Antibody Fv mutations against a MerR-type helix-turn-helix protein

The target is an HTH MerR-type domain-containing protein from Actinomycetes, and the sequence used may be a single domain of it. The site spans helices and neighboring strands and loops, and offers both hydrophobic side chains and exposed arginines.

Target sequence: MDANYFDLSDDTPVYVISVAAQLSGLHPQTLRQYDRLGLVCPGRTAGRGRLYSTRDIIQLREVQRLSQEEGINLAGIKRILELENEALRLREEVHRLRAEMQMVRALIRYELPPGA

Starting Fv: VH: EVQLQESGPSLVKPSQTLSLTCSVTGDSSTRGLWSWIRKFPGNKLEYMGYIVYDGHTYYHPSLKSRISITRDTSKNQHYLQLSSVTTEDTATYYCANALLEYWGEGTLVTVSA VL: DIVLTQSPATLSVTPGDSVSLSCRASQSVENSLHWYQQKSHESPRLLIKYASQSMSGIPSRFSGSGSGTDFTLSINSVETEDFGMYFCQQSESLPLTFGGGTKLEIK

Structure prediction before any mutation:
């Protein structure tokens, strides 16, 4: 079964750097560089070793795509990732607000005559 | 606390397929990476490969044509198959978690005519 | 493949001695070097991760040091339960690789 790598709630760190590099198609040196530049920052164990999550793998792939396929410099990529995270957060808020409005509409309907 | 246990036949004839099961208990996480490692006579350890919870696999290049790692999430088990075995595949086989922190007890598999 | 070379192959000591075990990598593994103990008829036990960081429950007499290509596991005042095999393992590059081991035995 092919699992969806876009599970952004999966931030459990389970991948050592070599595995994360394999899953992202990058070199371990590149992963360390992206950490130092603040582009993709993995978790640390109590022992301070880098451990990557599925969420981190997804982010690494996006950095790769923006750099290699669209030719964007790393500063631009960092800004794009910030804006994408903000857009995702705003979409979740819109979804939440729409659910609240449906609840309010249901309450108004109970208080109005049929056909209102 | 994760507990792992290997099981399967201890004797396999040359050219047959070695099949082992790793049973995982004590950790409710269905997300992770599970590894197979073997230890040859003479204390040489070889990392064989892994399976990720989403089905992705990695195999040691020297084994790639003969190895298959699969899983059954409903049974909390994962499986190793190694085809076309020779006496050089005689080893103690271990399963382990993603960080190689928790290892099974190991099972000796002898390949002999 | 990154080759890990451990020395010495065998280390014969008396309980109470302090010893150092060496692991050398064929290329830099940064700090992604880990140490295991394996006693007779047991599975490997992770002692030290990321060169120097002791696992919970590991006696303080075990310590690790090094980075890049040269790593050391130190055992201060060896105890009788410490005899067995010691392996280093790197996680910087796939395939993950282990050293050939150092056997710590009673003199």
């Amino acid at each position: 079964m092919d699992a969806n790598y876009f599970d952004l709630s999966d931030d459990t760190p389970v991948y050592v750097i070599s595995v994360a590099a394999q899953l992202s198609g990058l070199h371990p040196q590149t992963l360390r560089q992206y950490d130092r530049l603040g582009l993709v920052c993995p978790g640390r164990t109590a022992g301070r070793g880098r451990l990557y999550s599925t969420r981190d793998i997804i982010q690494l792939r996006e950095v790769q795509r923006l750099s290699q396929e669209e030719g964007i410099n790393l500063a631009g990529i960092k800004r794009i990732l910030e804006l994408e995270n903000e857009a995702l957060r705003l979409r979740e808020e819109v979804h939440r607000l729409r659910a609240e409005m449906q609840m309010v509409r249901a309450l108004i309907r109970y208080e109005l005559p049929p056909g209102a | 606390e994760v507990q792992l246990q290997e099981s399967g036949p201890s004797l396999v004839k040359p050219s047959q397929t070695l099949s082992l099961t790793c049973s995982v208990t004590g950790d409710s996480s269905t997300r992770g990476l599970w590894s197979w490692i073997r230890k040859f006579p003479g204390n040489k350890l070889e990392y064989m490969g892994y399976i990720v919870y989403d089905g992705h696999t990695y195999y040691h290049p020297s084994l790639k044509s003969r190895i298959s790692i699969t899983r059954d999430t409903s049974k909390n088990q994962h499986y190793l198959q190694l085809s076309s075995v020779t006496t050089e595949d005689t080893a103690t086989y271990y399963c382990a978690n993603a960080l190689l922190e928790y290892w099974g007890e190991g099972t000796l598999v002898t390949v002999s005519a | 493949d990154i080759v890990l070379t451990q020395s010495p192959a065998t280390l014969s000591v008396t309980p109470g001695d302090s010893v150092s075990l060496s692991c050398r990598a064929s290329q830099s593994v940064e700090n992604s070097l880990h140490w295991y103990q394996q006693k007779s008829h047991e599975s490997p036990r992770l002692l030290i991760k990321y060169a120097s960081q002791s696992m919970s429950g590991i006696p303080s007499r075990f310590s690790g040091s090094g980075s890049g290509t040269d790593f050391t596991l130190s055992i201060n005042s060896v105890e009788t339960e410490d005899f067995g095999m010691y392996f280093c393992q790197q996680s910087e590059s796939l395939p993950l690789t282990f050293g050939g081991g150092t056997k710590l035995e009673i003199k």

Antibody residues carry the prefix H: for the heavy chain or L: for the light chain, and residues without a prefix belong to the target. Numbering is sequential along each chain and follows no antibody scheme. The helical part of the site includes S18, V19, Q22, L23, P28, Q29 and R32. Loop residues V14, Y15 and V16 and the strands and turn from T45 to L51 supply most of the rest. All structures and binding effects described here are predicted by computation, and none has been measured.

Each variant is compared with its parent, the best design up to that point. The first parent is the starting Fv, which cannot be placed reliably on the target.

H:H56Y in CDR-H2 with L:S91D in CDR-L3 is disfavored by the calculation. The pair brings a larger aromatic ring and a negative charge, but neither parent nor variant has a dependable binding mode, so contacts cannot explain the result.

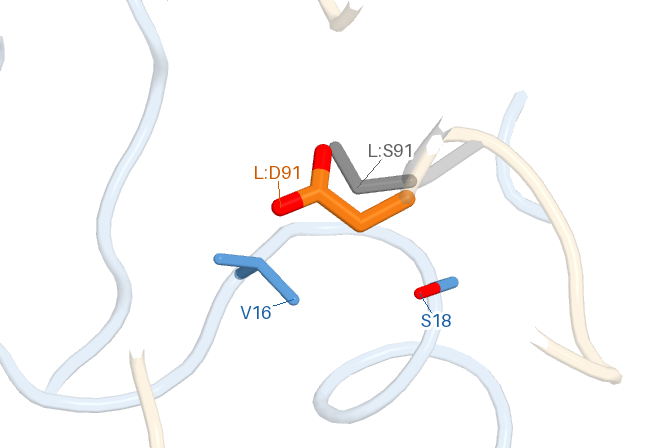
L:S91D near target V16 and S18, with the old side chain in gray, the new one in orange and target residues in blue. Throughout, dashed lines are the polar contacts of just the one model drawn; the text follows the consensus of the predictions, so the two can differ.

With H:R31E in CDR-H1 and L:S93T in CDR-L3, predicted affinity falls. One mutation reverses a charge and the other adds a methyl group. The placement of the Fv is still uncertain, and their effects cannot be separated.

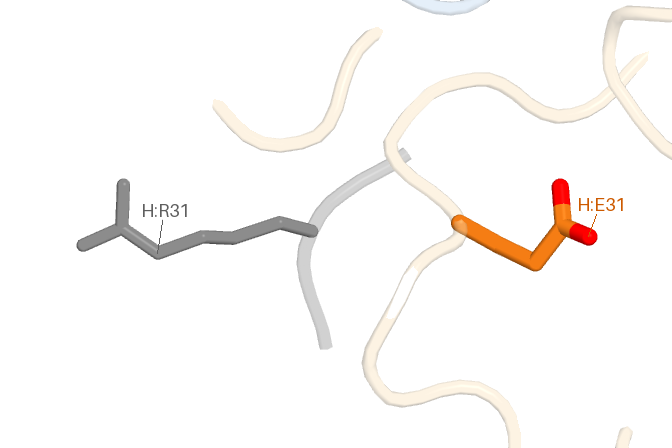
H:R31E, with the old binder laid onto the new pose and no target residue near enough to draw.

H:R31V with L:S91Q makes the modelled interaction weaker. A small hydrophobic residue replaces the arginine and a longer amide replaces the serine, again without yielding a complex that can be interpreted.

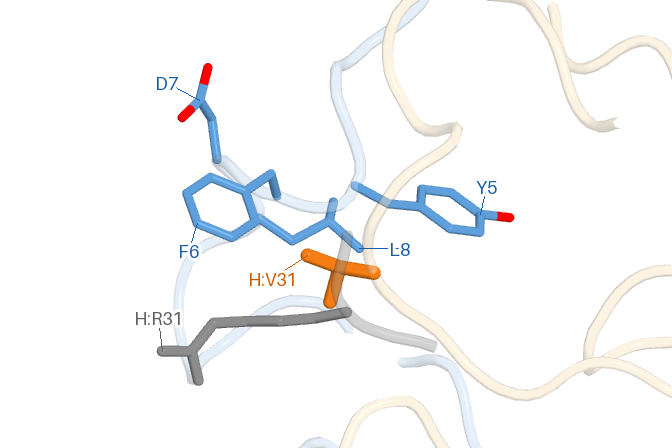
H:R31V near target Y5, F6, D7 and L8, with the old binder laid onto the new pose.

L:S91K alone lowers predicted affinity. A long, positive side chain appears to suit this position less than serine does, though there are no reliable contacts to show why. The starting Fv remains the parent.

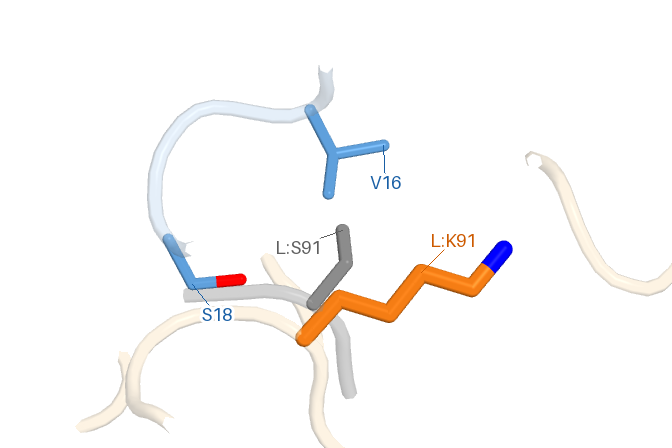
L:S91K beside target V16 and S18.

H:G32N in CDR-H1 raises predicted affinity and is carried forward. The Fv now takes up a defined position, with H:N32 resting against V14 in the target loop. Asparagine supplies a side chain where glycine has none and allows less backbone freedom, so either the contact or a steadier CDR-H1 could account for the gain.

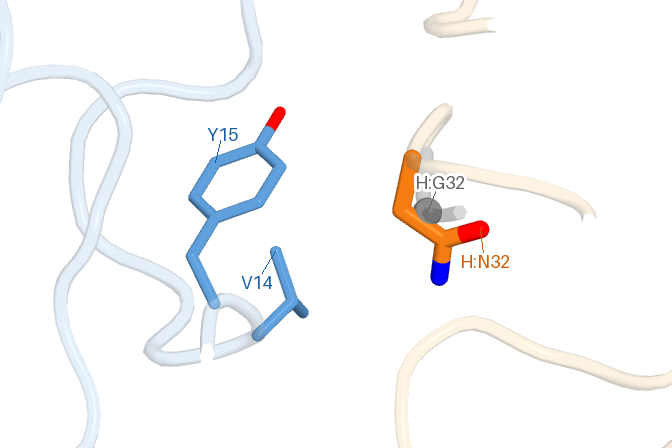
H:G32N beside target V14 and Y15.

L:S32N in CDR-L1 together with L:S91D is favored, and both mutations enter the parent. L:S32 only grazes I17 and R32, whereas the longer asparagine hydrogen-bonds to R32. L:D91 keeps the serine's contact with V16 and a backbone hydrogen bond to S18, but loses the bond joining the main chains there. L:Y50 also gives up its bond to the R50 backbone, and L:L94 its contact with V19. The new link to R32 may outweigh these losses, although neither mutation is isolated here.

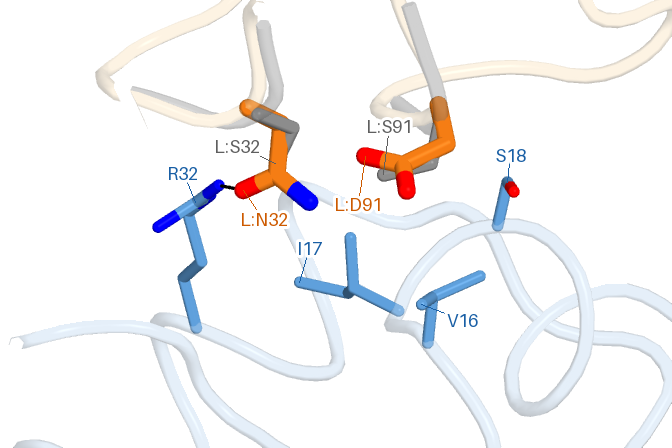
L:S91D and L:S32N with target V16, I17, S18 and R32.

With L:Q53E alone in CDR-L2, predicted affinity falls sharply. The parent's glutamine lies against G47 and hydrogen-bonds to its backbone. Glutamate has nearly the same shape but exchanges the amide for a negative charge. The variant can no longer be placed with confidence, leaving the cause of so large a drop unclear.

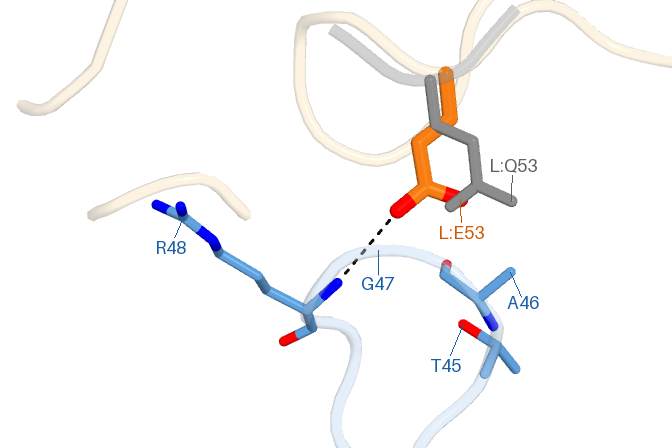
L:Q53E near target T45, A46, G47 and R48.

Combining L:Q53E with L:E30D in CDR-L1 leaves predicted affinity about unchanged, and the parent stays. L:D30 keeps the glutamate's contact with R32 and adds a salt bridge to it. L:E53 retains the glutamine's interactions with G47, touches A46 and hydrogen-bonds to T45. The added contacts bring no net gain, perhaps because charged groups must shed water to make them.

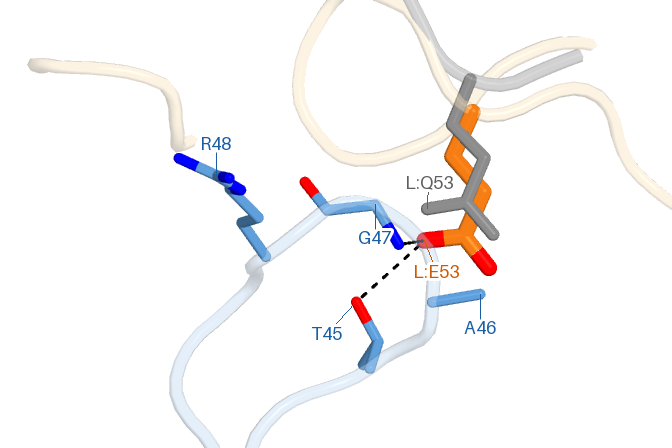
L:Q53E in the paired variant, with target T45, A46, G47 and R48.

H:V52I in CDR-H2 with L:S93Y in CDR-L3 strengthens the modelled interaction, and this variant becomes the parent. H:V52 sits against Y15, while the longer isoleucine meets L23. L:S93 makes only marginal contact with S18, while the tyrosine lies against P28. Both larger side chains reach nonpolar helical surface, which plausibly helps, though their shares are unknown.

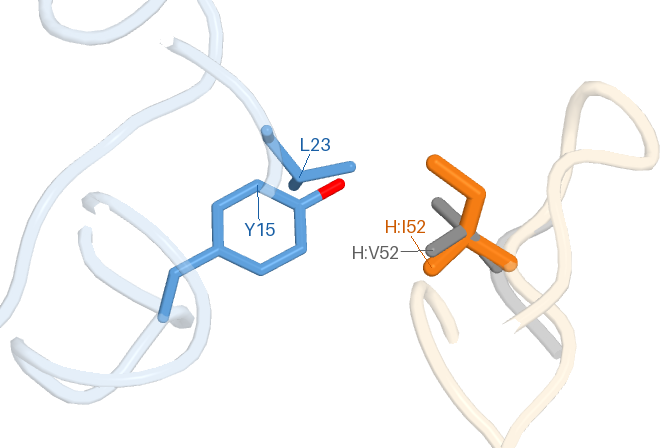
H:V52I with target Y15 and L23.

When H:Y53S in CDR-H2 accompanies L:Q53E, predicted affinity rises, and both are kept. H:Y53 only brushes Y15 and T54, and the serine makes no lasting contact. L:Q53, which in this parent rests on R48, gives way to a glutamate that fits against A46 and G47 and hydrogen-bonds to T45 and the G47 backbone. Removing a poorly used ring may help, as may a closer hold on the turn. The differing outcomes with L:Q53E suggest that its value depends on the surrounding sequence.

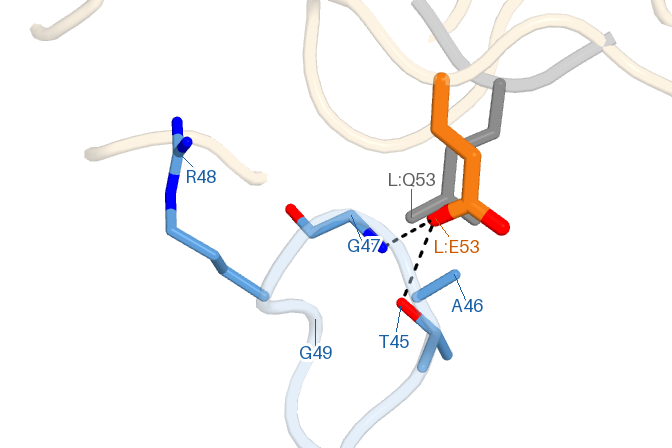
L:Q53E beside the target segment from T45 to G49.

The calculation disfavors H:N32Y combined with L:Y50T in CDR-L2. H:N32 is by now only at the edge of V14, and the tyrosine reaches L8, V14 and Y15, with a hydrogen bond to the V14 backbone. In the light chain, however, the ring that covers T45 and G49 becomes a threonine that merely skims G47, R48 and G49. L:N32 loses its bond to R32, and L:E53 lets go of T45 and A46. The light-chain losses seem to outweigh the heavy-chain additions.

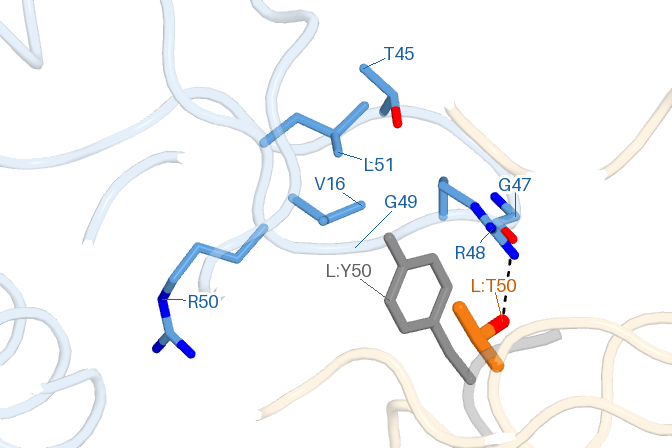
L:Y50T among target V16, T45 and G47 to L51.

H:I52M with L:Y50T makes the modelled interaction much weaker. Methionine keeps the contact with L23 and adds Y15, but L:T50 scarcely reaches G49. The Fv shifts on the target, and the bonds from L:N32 to R32 and from L:E53 to T45 disappear again. The repetition suggests that the L:Y50 ring helps position nearby residues, though the flexible methionine may add a cost of its own.

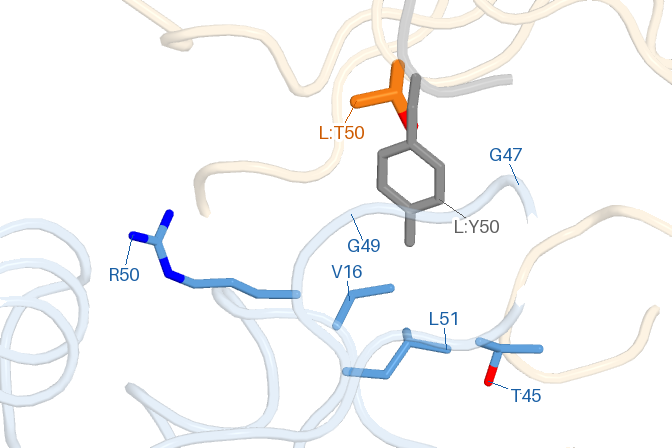
L:Y50T with target V16, T45, G47, G49, R50 and L51.

L:N32V alone causes a large fall in predicted affinity. Valine is similar in size to asparagine, but its side chain cannot hydrogen-bond to R32 and makes only glancing contact with I17 and R32. This single mutation is the most direct evidence that the position needs a polar partner for the arginine.

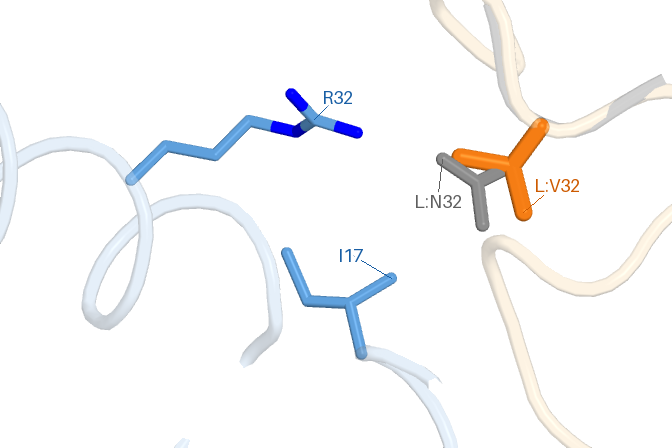
L:N32V beside target I17 and R32.

With H:L33Y in CDR-H1 and L:Y50S, the modelled interaction gets weaker. H:Y33 touches Y15 and V19 just as the leucine does. L:S50 contacts G47 in place of T45 and G49, and the bond from L:N32 to R32 is lost. This fits the idea that a small hydroxyl side chain cannot stand in for the light-chain tyrosine.

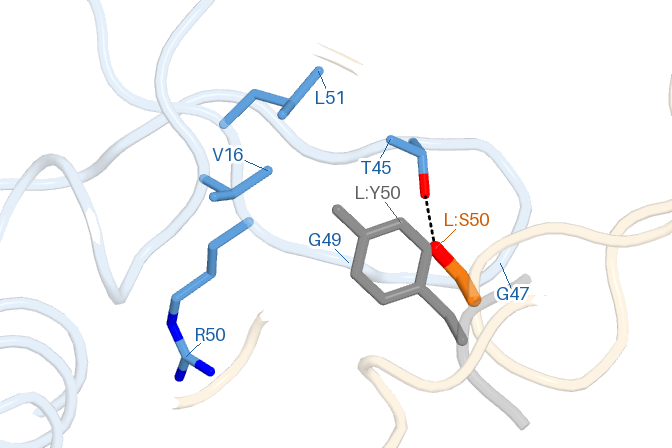
L:Y50S with target V16, T45, G47, G49, R50 and L51.

H:A98L in CDR-H3 with L:N31D in CDR-L1 raises predicted affinity, and both pass into the parent. H:A98 hardly reaches V14, whereas leucine settles against Y15 and V19, and H:L33 trades its contact with V19 for V14. L:N31, only loosely near R32 and G47 to G49, becomes an aspartate that forms a salt bridge with R32. Better hydrophobic filling and charge pairing are both reasonable explanations, and this variant does not distinguish them.

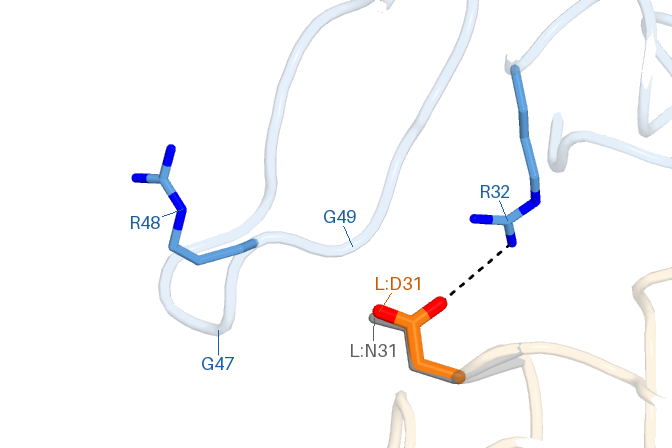
L:N31D with target R32, G47, R48 and G49.

H:Y58R in CDR-H2 with L:E30R is strongly disfavored by the calculation. In the parent, H:Y58 lies against Q22, and L:E30 hydrogen-bonds to Q29 while touching R32. The variant has no trustworthy binding mode. Repulsion between L:R30 and the target's R32 is a likely contributor, and losing the aromatic contact may be another.

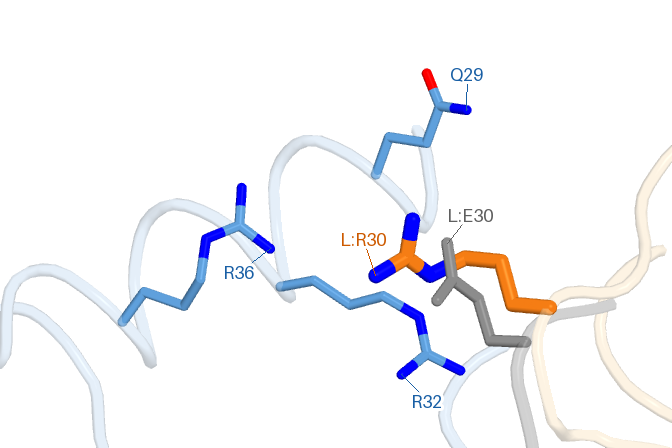
L:E30R near target Q29, R32 and R36.

For L:N32W with L:Y50H, predicted affinity falls steeply. Tryptophan contacts V16, I17 and R50 but forfeits the hydrogen bond to R32. Histidine still touches G49, without the tyrosine's contact with T45 or its bond to the R50 backbone, which is present in this parent. L:E30 gains a salt bridge to R32 as L:D31 loses its own, and L:E53 no longer bonds to T45 or G47. Extra bulk apparently does not repay the disruption of this polar network.

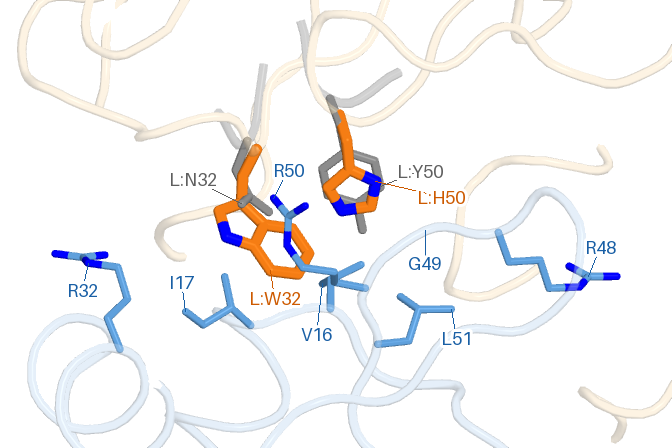
L:Y50H and L:N32W with target V16, I17, R32 and R48 to L51.

H:L33I with L:D91T weakens the modelled interaction. Locally little changes: isoleucine keeps V14 and Y15, and threonine keeps V16 and S18 while restoring the main-chain bond with S18. Further away, H:D54 gains contact with Y5, but L:D31 loses its salt bridge to R32 and L:N32 its hydrogen bond. The cost may therefore be indirect, and it cannot be assigned to either mutation.

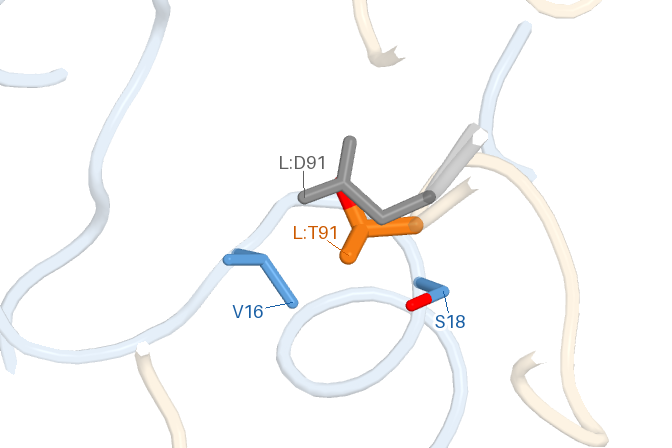
L:D91T beside target V16 and S18.

The best design overall is the variant that introduces H:A98L and L:N31D. It also carries H:G32N, H:V52I, H:Y53S, L:S32N, L:Q53E, L:S91D and L:S93Y. Its interface is modelled with confidence, and its predicted binding is far stronger than that of the starting Fv.

Final Fv: VH: EVQLQESGPSLVKPSQTLSLTCSVTGDSSTRNLWSWIRKFPGNKLEYMGYIISDGHTYYHPSLKSRISITRDTSKNQHYLQLSSVTTEDTATYYCANLLLEYWGEGTLVTVSA VL: DIVLTQSPATLSVTPGDSVSLSCRASQSVEDNLHWYQQKSHESPRLLIKYASESMSGIPSRFSGSGSGTDFTLSINSVETEDFGMYFCQQDEYLPLTFGGGTKLEIK

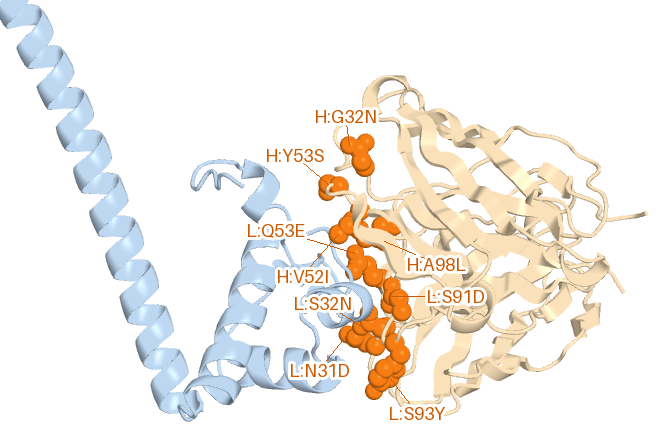
The whole final complex, with the target in pale blue, the binder in pale orange and side chains that differ from the start as orange spheres.

The predictions favor a binder that surrounds R32 with acidic and hydrogen-bonding side chains. L:D31 and L:E92 form salt bridges with it, L:N32 hydrogen-bonds to it, and L:E30 and L:E92 also engage Q29. Every variant that loses the L:N32 bond is disfavored. Along T45 to R50, the preferred residues are a tyrosine, L:Y50, and beside it L:E53, although that glutamate is favored only in combination. L:D91 holds V16 and S18 through packing and its backbone.

On the more hydrophobic surface, the calculations favor aliphatic and aromatic residues: H:L33, H:I52 and H:L98 across V14, Y15, V19 and L23, and L:Y93 on P28. The unchanged H:Y50 on V19, H:Y58 on Q22 and H:L99 on L51 extend this coverage. Most of these preferences rest on paired mutations or on contacts alone. The predictions argue against a positive charge facing R32, a hydrophobic replacement for L:N32, a smaller residue in place of L:Y50, and new contacts gained at the expense of the light chain's polar bonds.